The starting design was a 90-residue minibinder modeled against bacterial elongation factor P.

Target sequence: MLSHTDLKRGVKFIFQGQPYEVLESSLVFKGRGRSVLQTKIKNLITGNVISRTFHQGEEFEEADIEKKELKFLYSHRDNFVFCEPENPAKRINLNSQKIGSQAQFLKPNLIVEGLVFEGKIINVELPIKVHLKVVESPPGIRAGRAEAGTKQVTLETGAKINVPLFVKEGDIIEVNTQTGEYVRRIETS

Starting design: DIKRIRKLIKEIIELIKALIDAIKALIDQIKYHKSLIRKLKKAKSEGEREEIIFDIKLSSRTIRNIIEYIKLVIRKIKKTIRKLIRELKK

Co-folded model of the target and the binder:
């Protein structure tokens, strides 16, 4: 059993009969030893994200989520296709609504964790860090100086992220798939 | 024995279904790719052309990836058929 203070980022719990994941939480103290927890939570089945405030005294069950390796094959329109690594005929299809913003970092052959709830794969989790090639890097402009020495680049997956100015087209960079942020440069072109 | 033969036949059927679905996806992606080429011919600004060219590059990568999956499935079908033939000769 979980209390409201146990609902930290990444915790998977049952809410209204369905598995949710905590994306953000902030504990707010009300005085006299009381507190409320302000959260953003994601329905792992539907991909819907909602804001929810939980109060002292509320209890929750942990979601019983098992993990199973899957391999990303390709996306076609909004259909992201995965297979079991050892059996390419065993395919799972998910859309971007279910996966969320991590979908923009899927590259072919990436191994991900399939989330199994009640015997069914309901979603996927990417590795926290992935390595992606920069395919477009716009030229520097003095007007961009106000952006604290960063620029927006396009990755091989089509994702657009902000990176330090030294990052060039052709570089391989490490990206945090949970935050969508640049971590470091792995290889220079 | 009969259990192994039935398992191999079932596996082949599943692989063929996956192959058909991938071919359908490939055909649809090629249609989308052609639409991007037509859109590029009608583009009016340099910025619009650059965006369309990038989309064409992504579409080309997608086509290649679907083709690689199709190749993988075909190899697996061939391997599974060879296993089936061996079981039938026993």
């Amino acid at each position: 059993m979980l209390s409201h203070t146990d609902l930290k980022r990444g915790v998977k719990f049952i809410f209204q009969g369905q598995p949710y994941e905590v994306l953000e939480s902030s504990l707010v103290f009300k005085g006299r030893g009381r507190s409320v927890l302000q959260t953003k939570i994601k329905n792992l089945i539907t991909g819907n994200v909602i804001s929810r405030t939980f109060h002292q005294g509320e209890e929750f069950e942990e979601a019983d989520i098992e993990k199973k390796e899957l391999k990303f094959l390709y996306s076609h329109r909004d259909n992201f296709v995965f297979c079991e690594p050892e059996n390419p005929a065993k395919r799972i299809n998910l859309n971007s609504q279910k996966i969320g913003s991590q979908a923009q970092f899927l590259k072919p052959n990436l191994i991900v964790e399939g989330l199994v709830f009640e015997g069914k794969i309901i979603n996927v989790e990417l590795p926290i860090k992935v390595h992606l090639k920069v395919v477009e890097s716009p030229p520097g402009i003095r007007a961009g100086r106000a952006e604290a020495g960063t620029k927006q680049v396009t990755l091989e997956t089509g994702a657009k992220i902000n990176v330090p100015l030294f990052v060039k087209e052709g570089d391989i960079i490490e990206v945090n798939t949970q935050t969508g942020e640049y971590v470091r440069r792995i290889e220079t072109s | 024995d009969i259990k192994r033969i039935r398992k191999l036949i079932k596996e082949i059927i599943e692989l063929i279904k996956a192959l058909i679905d991938a071919i359908k996806a490939l055909i649809d992606q090629i249609k989308y790719h052609k639409s991007l080429i037509r859109k590029l011919k009608k583009a009016k600004s340099e910025g619009e052309r650059e965006e369309i060219i990038f989309d064409i590059k992504l579409s080309s990568r997608t086509i290649r990836n679907i083709i690689e999956y199709i190749k993988l499935v075909i190899r697996k079908i061939k391997k599974t058929i060879r296993k089936l033939i061996r079981e039938l000769k026993k």

The binder rested on the target through two helices. On helix 1, binder L15 lay against target A89, binder A18 and D21 met target R91, and binder A25, D28 and Q29 gathered around target H76. Helix 2 ran from binder F54, beside target V135, E136, T154 and G158, to binder Y69 and L72 at the target loop containing P88. All structures and binding effects described here were computed, and none was measured. Each variant was compared with the working design, meaning the best one up to that point.

## Variant 1: Y69L

Y69L, on helix 2, appeared in the model to impair binding severely. The tyrosine had nestled among target L73, Y74, P88 and R91 and hydrogen-bonded to the P88 backbone. With leucine, the binder could not be placed reliably. Leucine is hydrophobic but lacks the flat ring and hydroxyl, so hydrophobicity alone was probably insufficient here.

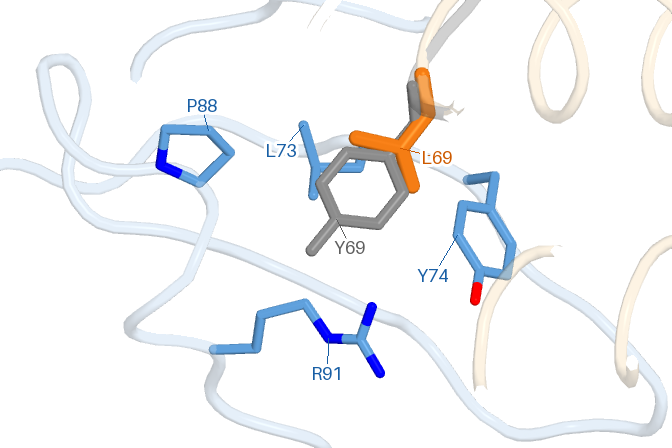
Binder Y69L near target L73, Y74, P88 and R91, with the old side chain in gray, the new one in orange and target residues in blue. Only one of the repeated predictions is pictured each time, with dashes for its possible hydrogen bonds; the text follows the consensus of the predictions, so the two can differ.

## Variant 2: A22N

The modeling suggested that A22N, on helix 1, loosened binding greatly. The alanine had only grazed target Y74, and the asparagine variant had no dependable binding orientation. A residue with little contact can still occupy a tight space, and a larger polar group may not have fitted.

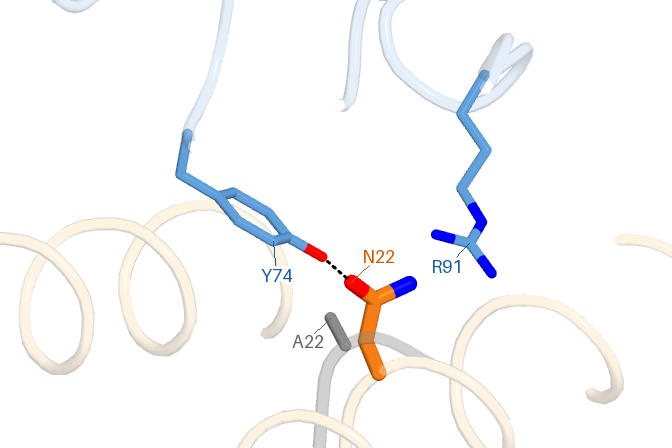
Binder A22N beside target Y74 and R91.

## Variant 3: Y69R

Given Y69R, the model expected much weaker binding. No trustworthy complex emerged to replace the tyrosine's packing and backbone hydrogen bond. Arginine would bring a flexible, positively charged chain close to target R91, plausibly adding repulsion to the loss of the ring.

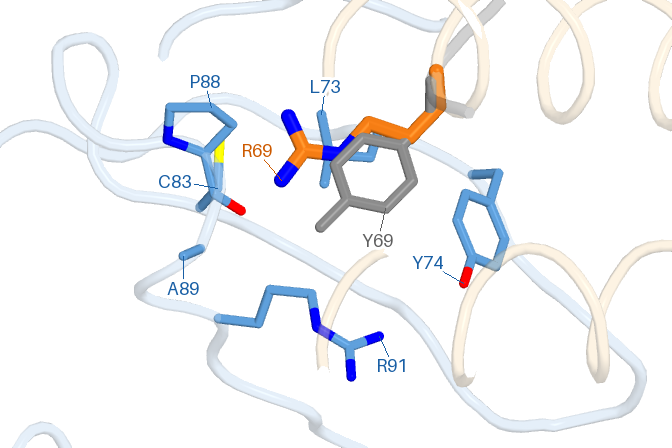
The Y69R variant overlaid on the earlier pose, with target L73, Y74, C83, P88, A89 and R91.

## Variant 4: A25N

A25N, on helix 1, appeared to damage predicted binding heavily. The alanine had rested against target H76, whereas the asparagine variant's placement was uncertain. The neutral amide may have found no interaction that repaid its partial burial, although no reliable contacts were available to confirm this.

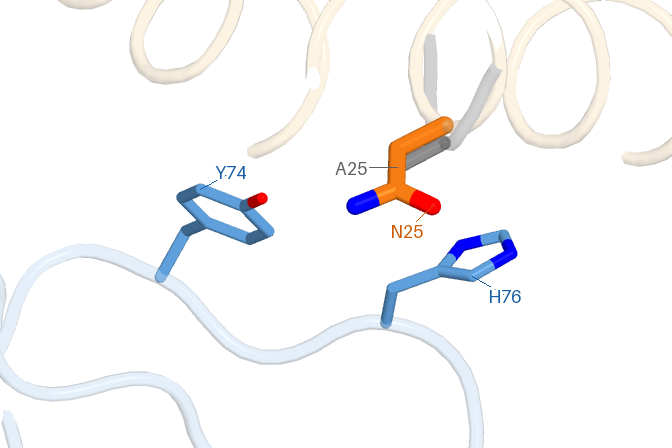
The A25N variant overlaid on the earlier pose, with target Y74 and H76.

## Variant 5: D28N

The modeled complex suggested that D28N loosened binding sharply. The helix 1 aspartate had formed a hydrogen bond with target H76 and a salt bridge with target R77. Asparagine still touched H76 but made neither bond. Because the two side chains are nearly the same size, the loss pointed to the charged carboxylate.

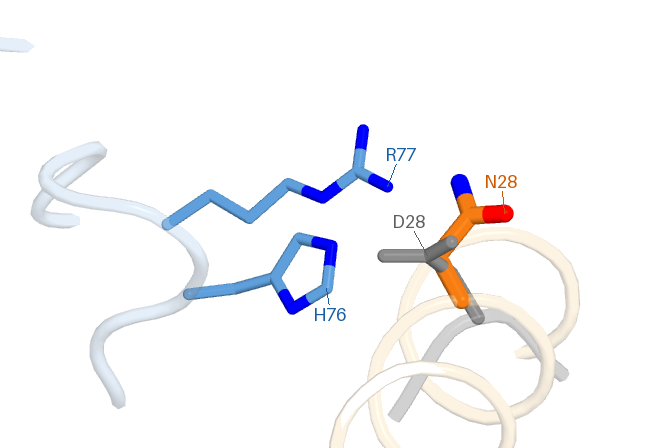
Binder D28N with target H76 and R77.

## Variant 6: F54W

Given F54W, on helix 2, the model expected essentially unaltered binding. Tryptophan kept the phenylalanine's contacts with target V135, E136 and T154 but not with G158. This patch seemed to accept a larger ring without rewarding it, and the starting design remained the working design.

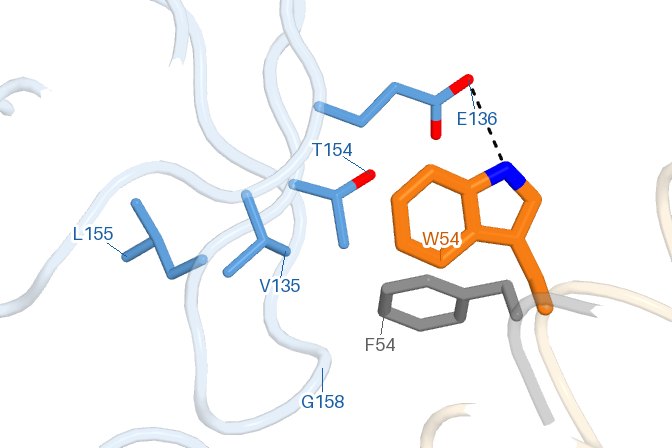
Binder F54W with target V135, E136, T154, L155 and G158.

## Variant 7: L15R/Q29H

L15R/Q29H, both on helix 1, appeared in the model to impair binding severely. Binder R15 still lay against target A89, and binder H29 touched target H76 without the glutamine's hydrogen bond. Elsewhere, binder R61 reached target E156 and binder K76 reached target P88, while binder F54 left target E136. The added charge at a nonpolar contact or the missing hydrogen bond could have contributed, but the mutations were not separated.

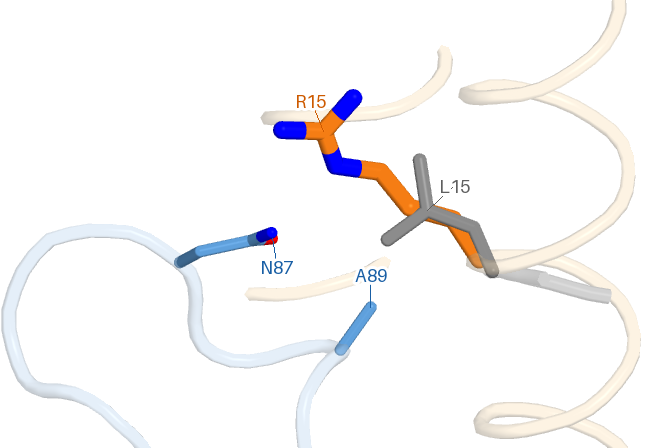
Binder L15R with target N87 and A89.

## Variant 8: D28E/I66L

The modeled complex suggested that D28E/I66L loosened binding. Glutamate preserved the bonds to target H76 and R77, and leucine on helix 2 preserved the contact with target Y74. Binder N65 gained a hydrogen bond to the target L73 backbone, while binder Q29 lost its bond to target H76. These modest changes did not clearly explain the decline.

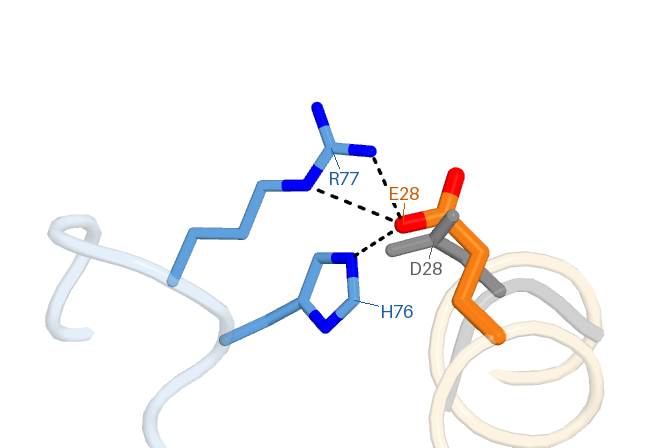
Binder D28E with target H76 and R77.

## Variant 9: L15K/L72Q

Given L15K/L72Q, the model expected greatly diminished binding. The two leucines, one on each helix, had covered target A89 and P88, respectively, and without them the binder had no well-defined position. Alanine and proline offer nonpolar surfaces that probably suit leucine better than lysine or glutamine, though either mutation could have caused the loss.

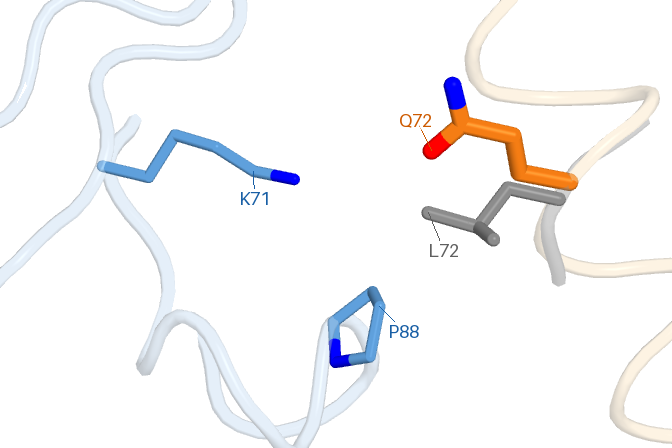
Binder L72Q with target K71 and P88.

## Variant 10: A25D

A25D appeared in the model to enhance binding. Where alanine had simply touched target H76, aspartate lay against target Y74, hydrogen-bonded to it and formed a salt bridge with target R91. Binder A18 gained contact with target A89, while binder D21 gave up its salt bridge to R91 and binder Q29 its hydrogen bond to H76. Since the similarly sized asparagine had fared so poorly, the negative charge was the likely advantage. This variant became the working design.

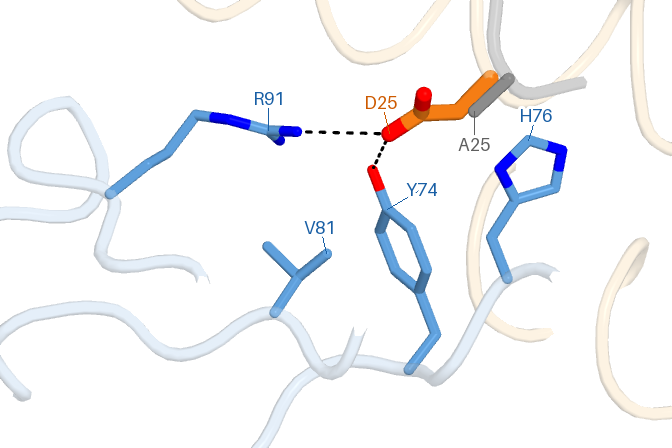
Binder A25D with target Y74, H76, V81 and R91.

## Variant 11: A22E

The modeling suggested that A22E loosened binding greatly. The alanine had sat at the edge of contact with target Y74 and R91, and the glutamate variant gave no credible arrangement. A nearby arginine was thus not enough to make an acid favorable. Together with A22N, this implied that position 22 had little room for a larger polar side chain.

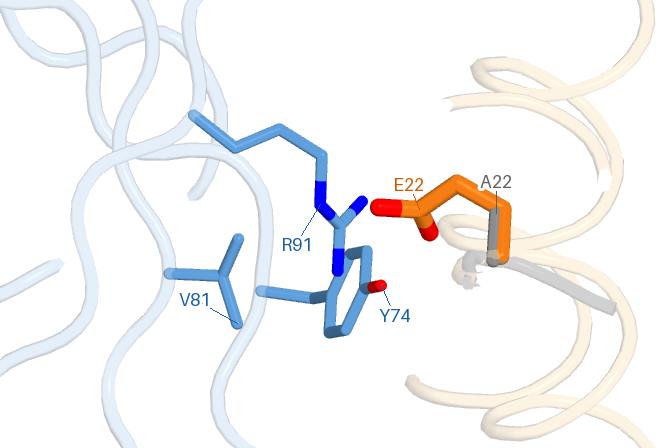
The A22E variant overlaid on the earlier pose, with target Y74, V81 and R91.

## Variant 12: F54H

Given F54H, the model expected about the same binding. Histidine withdrew from target V135 and E136 and only skimmed T154 and G158. The phenylalanine's broad contact therefore seemed to contribute little, and the mutation was not adopted at this stage.

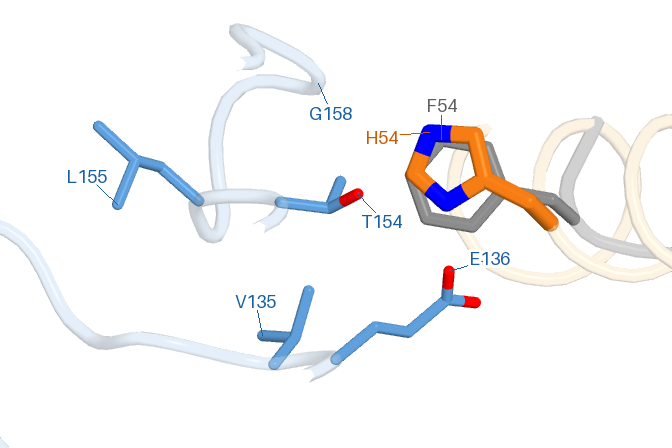
Binder F54H with target V135, E136, T154, L155 and G158.

## Variant 13: F54H/T62K

F54H/T62K, both on helix 2, appeared to enhance predicted binding. Binder H54 left the phenylalanine's patch and settled against target K160. Binder K62 brushed target S75, as the threonine had, and also R77. Elsewhere, binder K57 formed a salt bridge with target E136, binder Q29 regained its hydrogen bond to target H76, and binder Y69 added one to target R91.

Because F54H alone had been neutral, the gain seemed to require T62K, by itself or with the histidine. The lysine's faint contacts did not explain it, and a small shift in how the helices sat may have been responsible. Both mutations joined A25D in the working design.

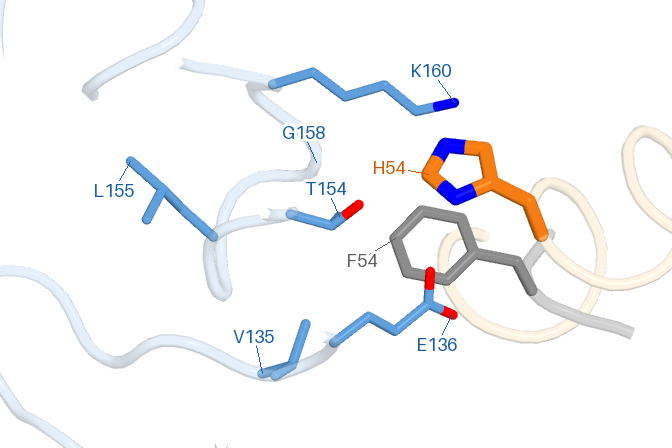
Binder F54H with target V135, E136, T154, L155, G158 and K160.

## Variant 14: D28E/L58F

The modeled complex suggested that D28E/L58F did not appreciably change binding. Glutamate kept the hydrogen bond to target H76 and the salt bridge to target R77, but lost the close packing with H76. On helix 2, phenylalanine extended the leucine's contact with target G158 to V135, T154 and T157, while binder R61 lost a hydrogen bond to the target E156 backbone. Gains and losses may have canceled, and neither mutation was kept.

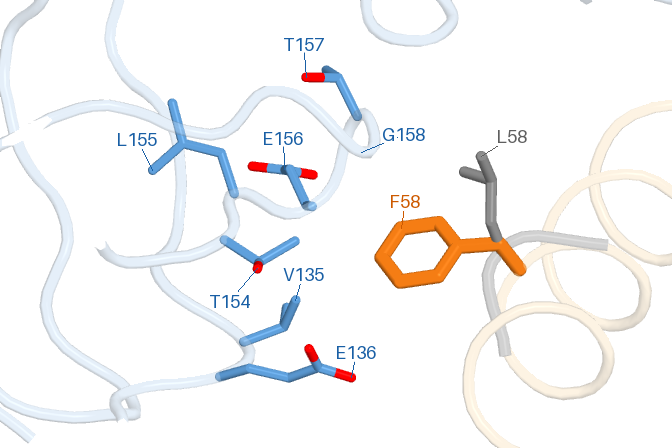
Binder L58F with target V135, E136, T154, L155, E156, T157 and G158.

## Variant 15: D25H/D28S

Given D25H/D28S, the model expected diminished binding. Histidine retained the contacts with target Y74 and H76, including the Y74 hydrogen bond, but not the salt bridge to R91. Serine left target H76 and made a hydrogen bond to R77 in place of the salt bridge. Binder A18 and D21 returned to target R91, the latter through a salt bridge, while binder Y69 lost its hydrogen bond to it. Neutral hydrogen bonds apparently could not replace the pair of acids, though the share of each was unresolved.

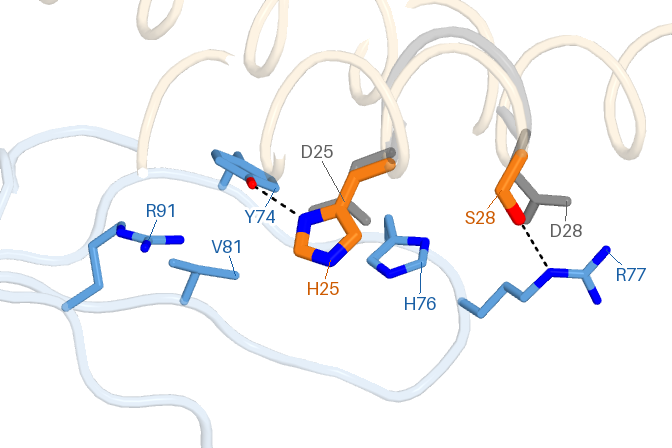
Binder D25H/D28S with target Y74, H76, R77, V81 and R91.

## Variant 16: H54N/Y69N

H54N/Y69N appeared in the model to impair binding. Binder N54 only grazed target E136 and K160. Binder N69 still met target L73 and Y74 and hydrogen-bonded to R91, but no longer reached P88. Binder L72 also left target P88, and binder D25 lost its salt bridge to target R91. New contacts from binder L15, A18 and A22 to target P88, R91 and Y74, respectively, did not compensate. The earlier tolerance at position 54 made Y69N the likelier cause, although it was not isolated.

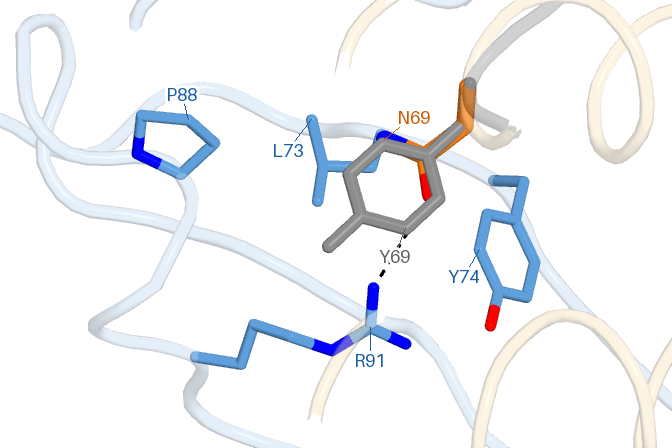
Binder Y69N with target L73, Y74, P88 and R91.

## The resulting design

The best design overall carried A25D/F54H/T62K. It was predicted to bind far better than the starting design, and its interface was modeled with confidence.

Final design: DIKRIRKLIKEIIELIKALIDAIKDLIDQIKYHKSLIRKLKKAKSEGEREEIIHDIKLSSRKIRNIIEYIKLVIRKIKKTIRKLIRELKK

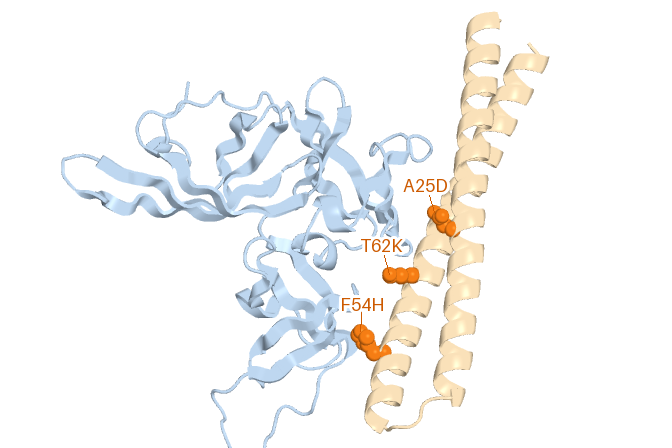
The whole final complex, with the target in pale blue, the binder in pale orange and side chains that differ from the start as orange spheres.

## What the predictions favored

The predictions favored acidic side chains on helix 1 facing the target's arginines: aspartate at binder position 25 for target Y74 and R91, and aspartate at 28 for target H76 and R77. Glutamate at 28 kept the key bonds but appeared in no improved variant. On helix 2, they favored tyrosine at 69, whose ring and hydroxyl engaged target L73, Y74, P88 and R91. Alanine was preferred at binder position 22, and leucines at 15 and 72 over target A89 and P88, although the leucines were changed only alongside other mutations.

The region around target V135 and G158 was more permissive. Extra aromatic bulk at binder positions 54 or 58 brought no evident gain, while histidine at 54 paired with lysine at 62 was favored, accompanied by a salt bridge from binder K57 to target E136. The changes to avoid, on these predictions, were neutralizing the acids at binder positions 25 and 28, replacing Y69, crowding position 22 with larger polar residues, and putting charged or polar groups against target P88 and A89.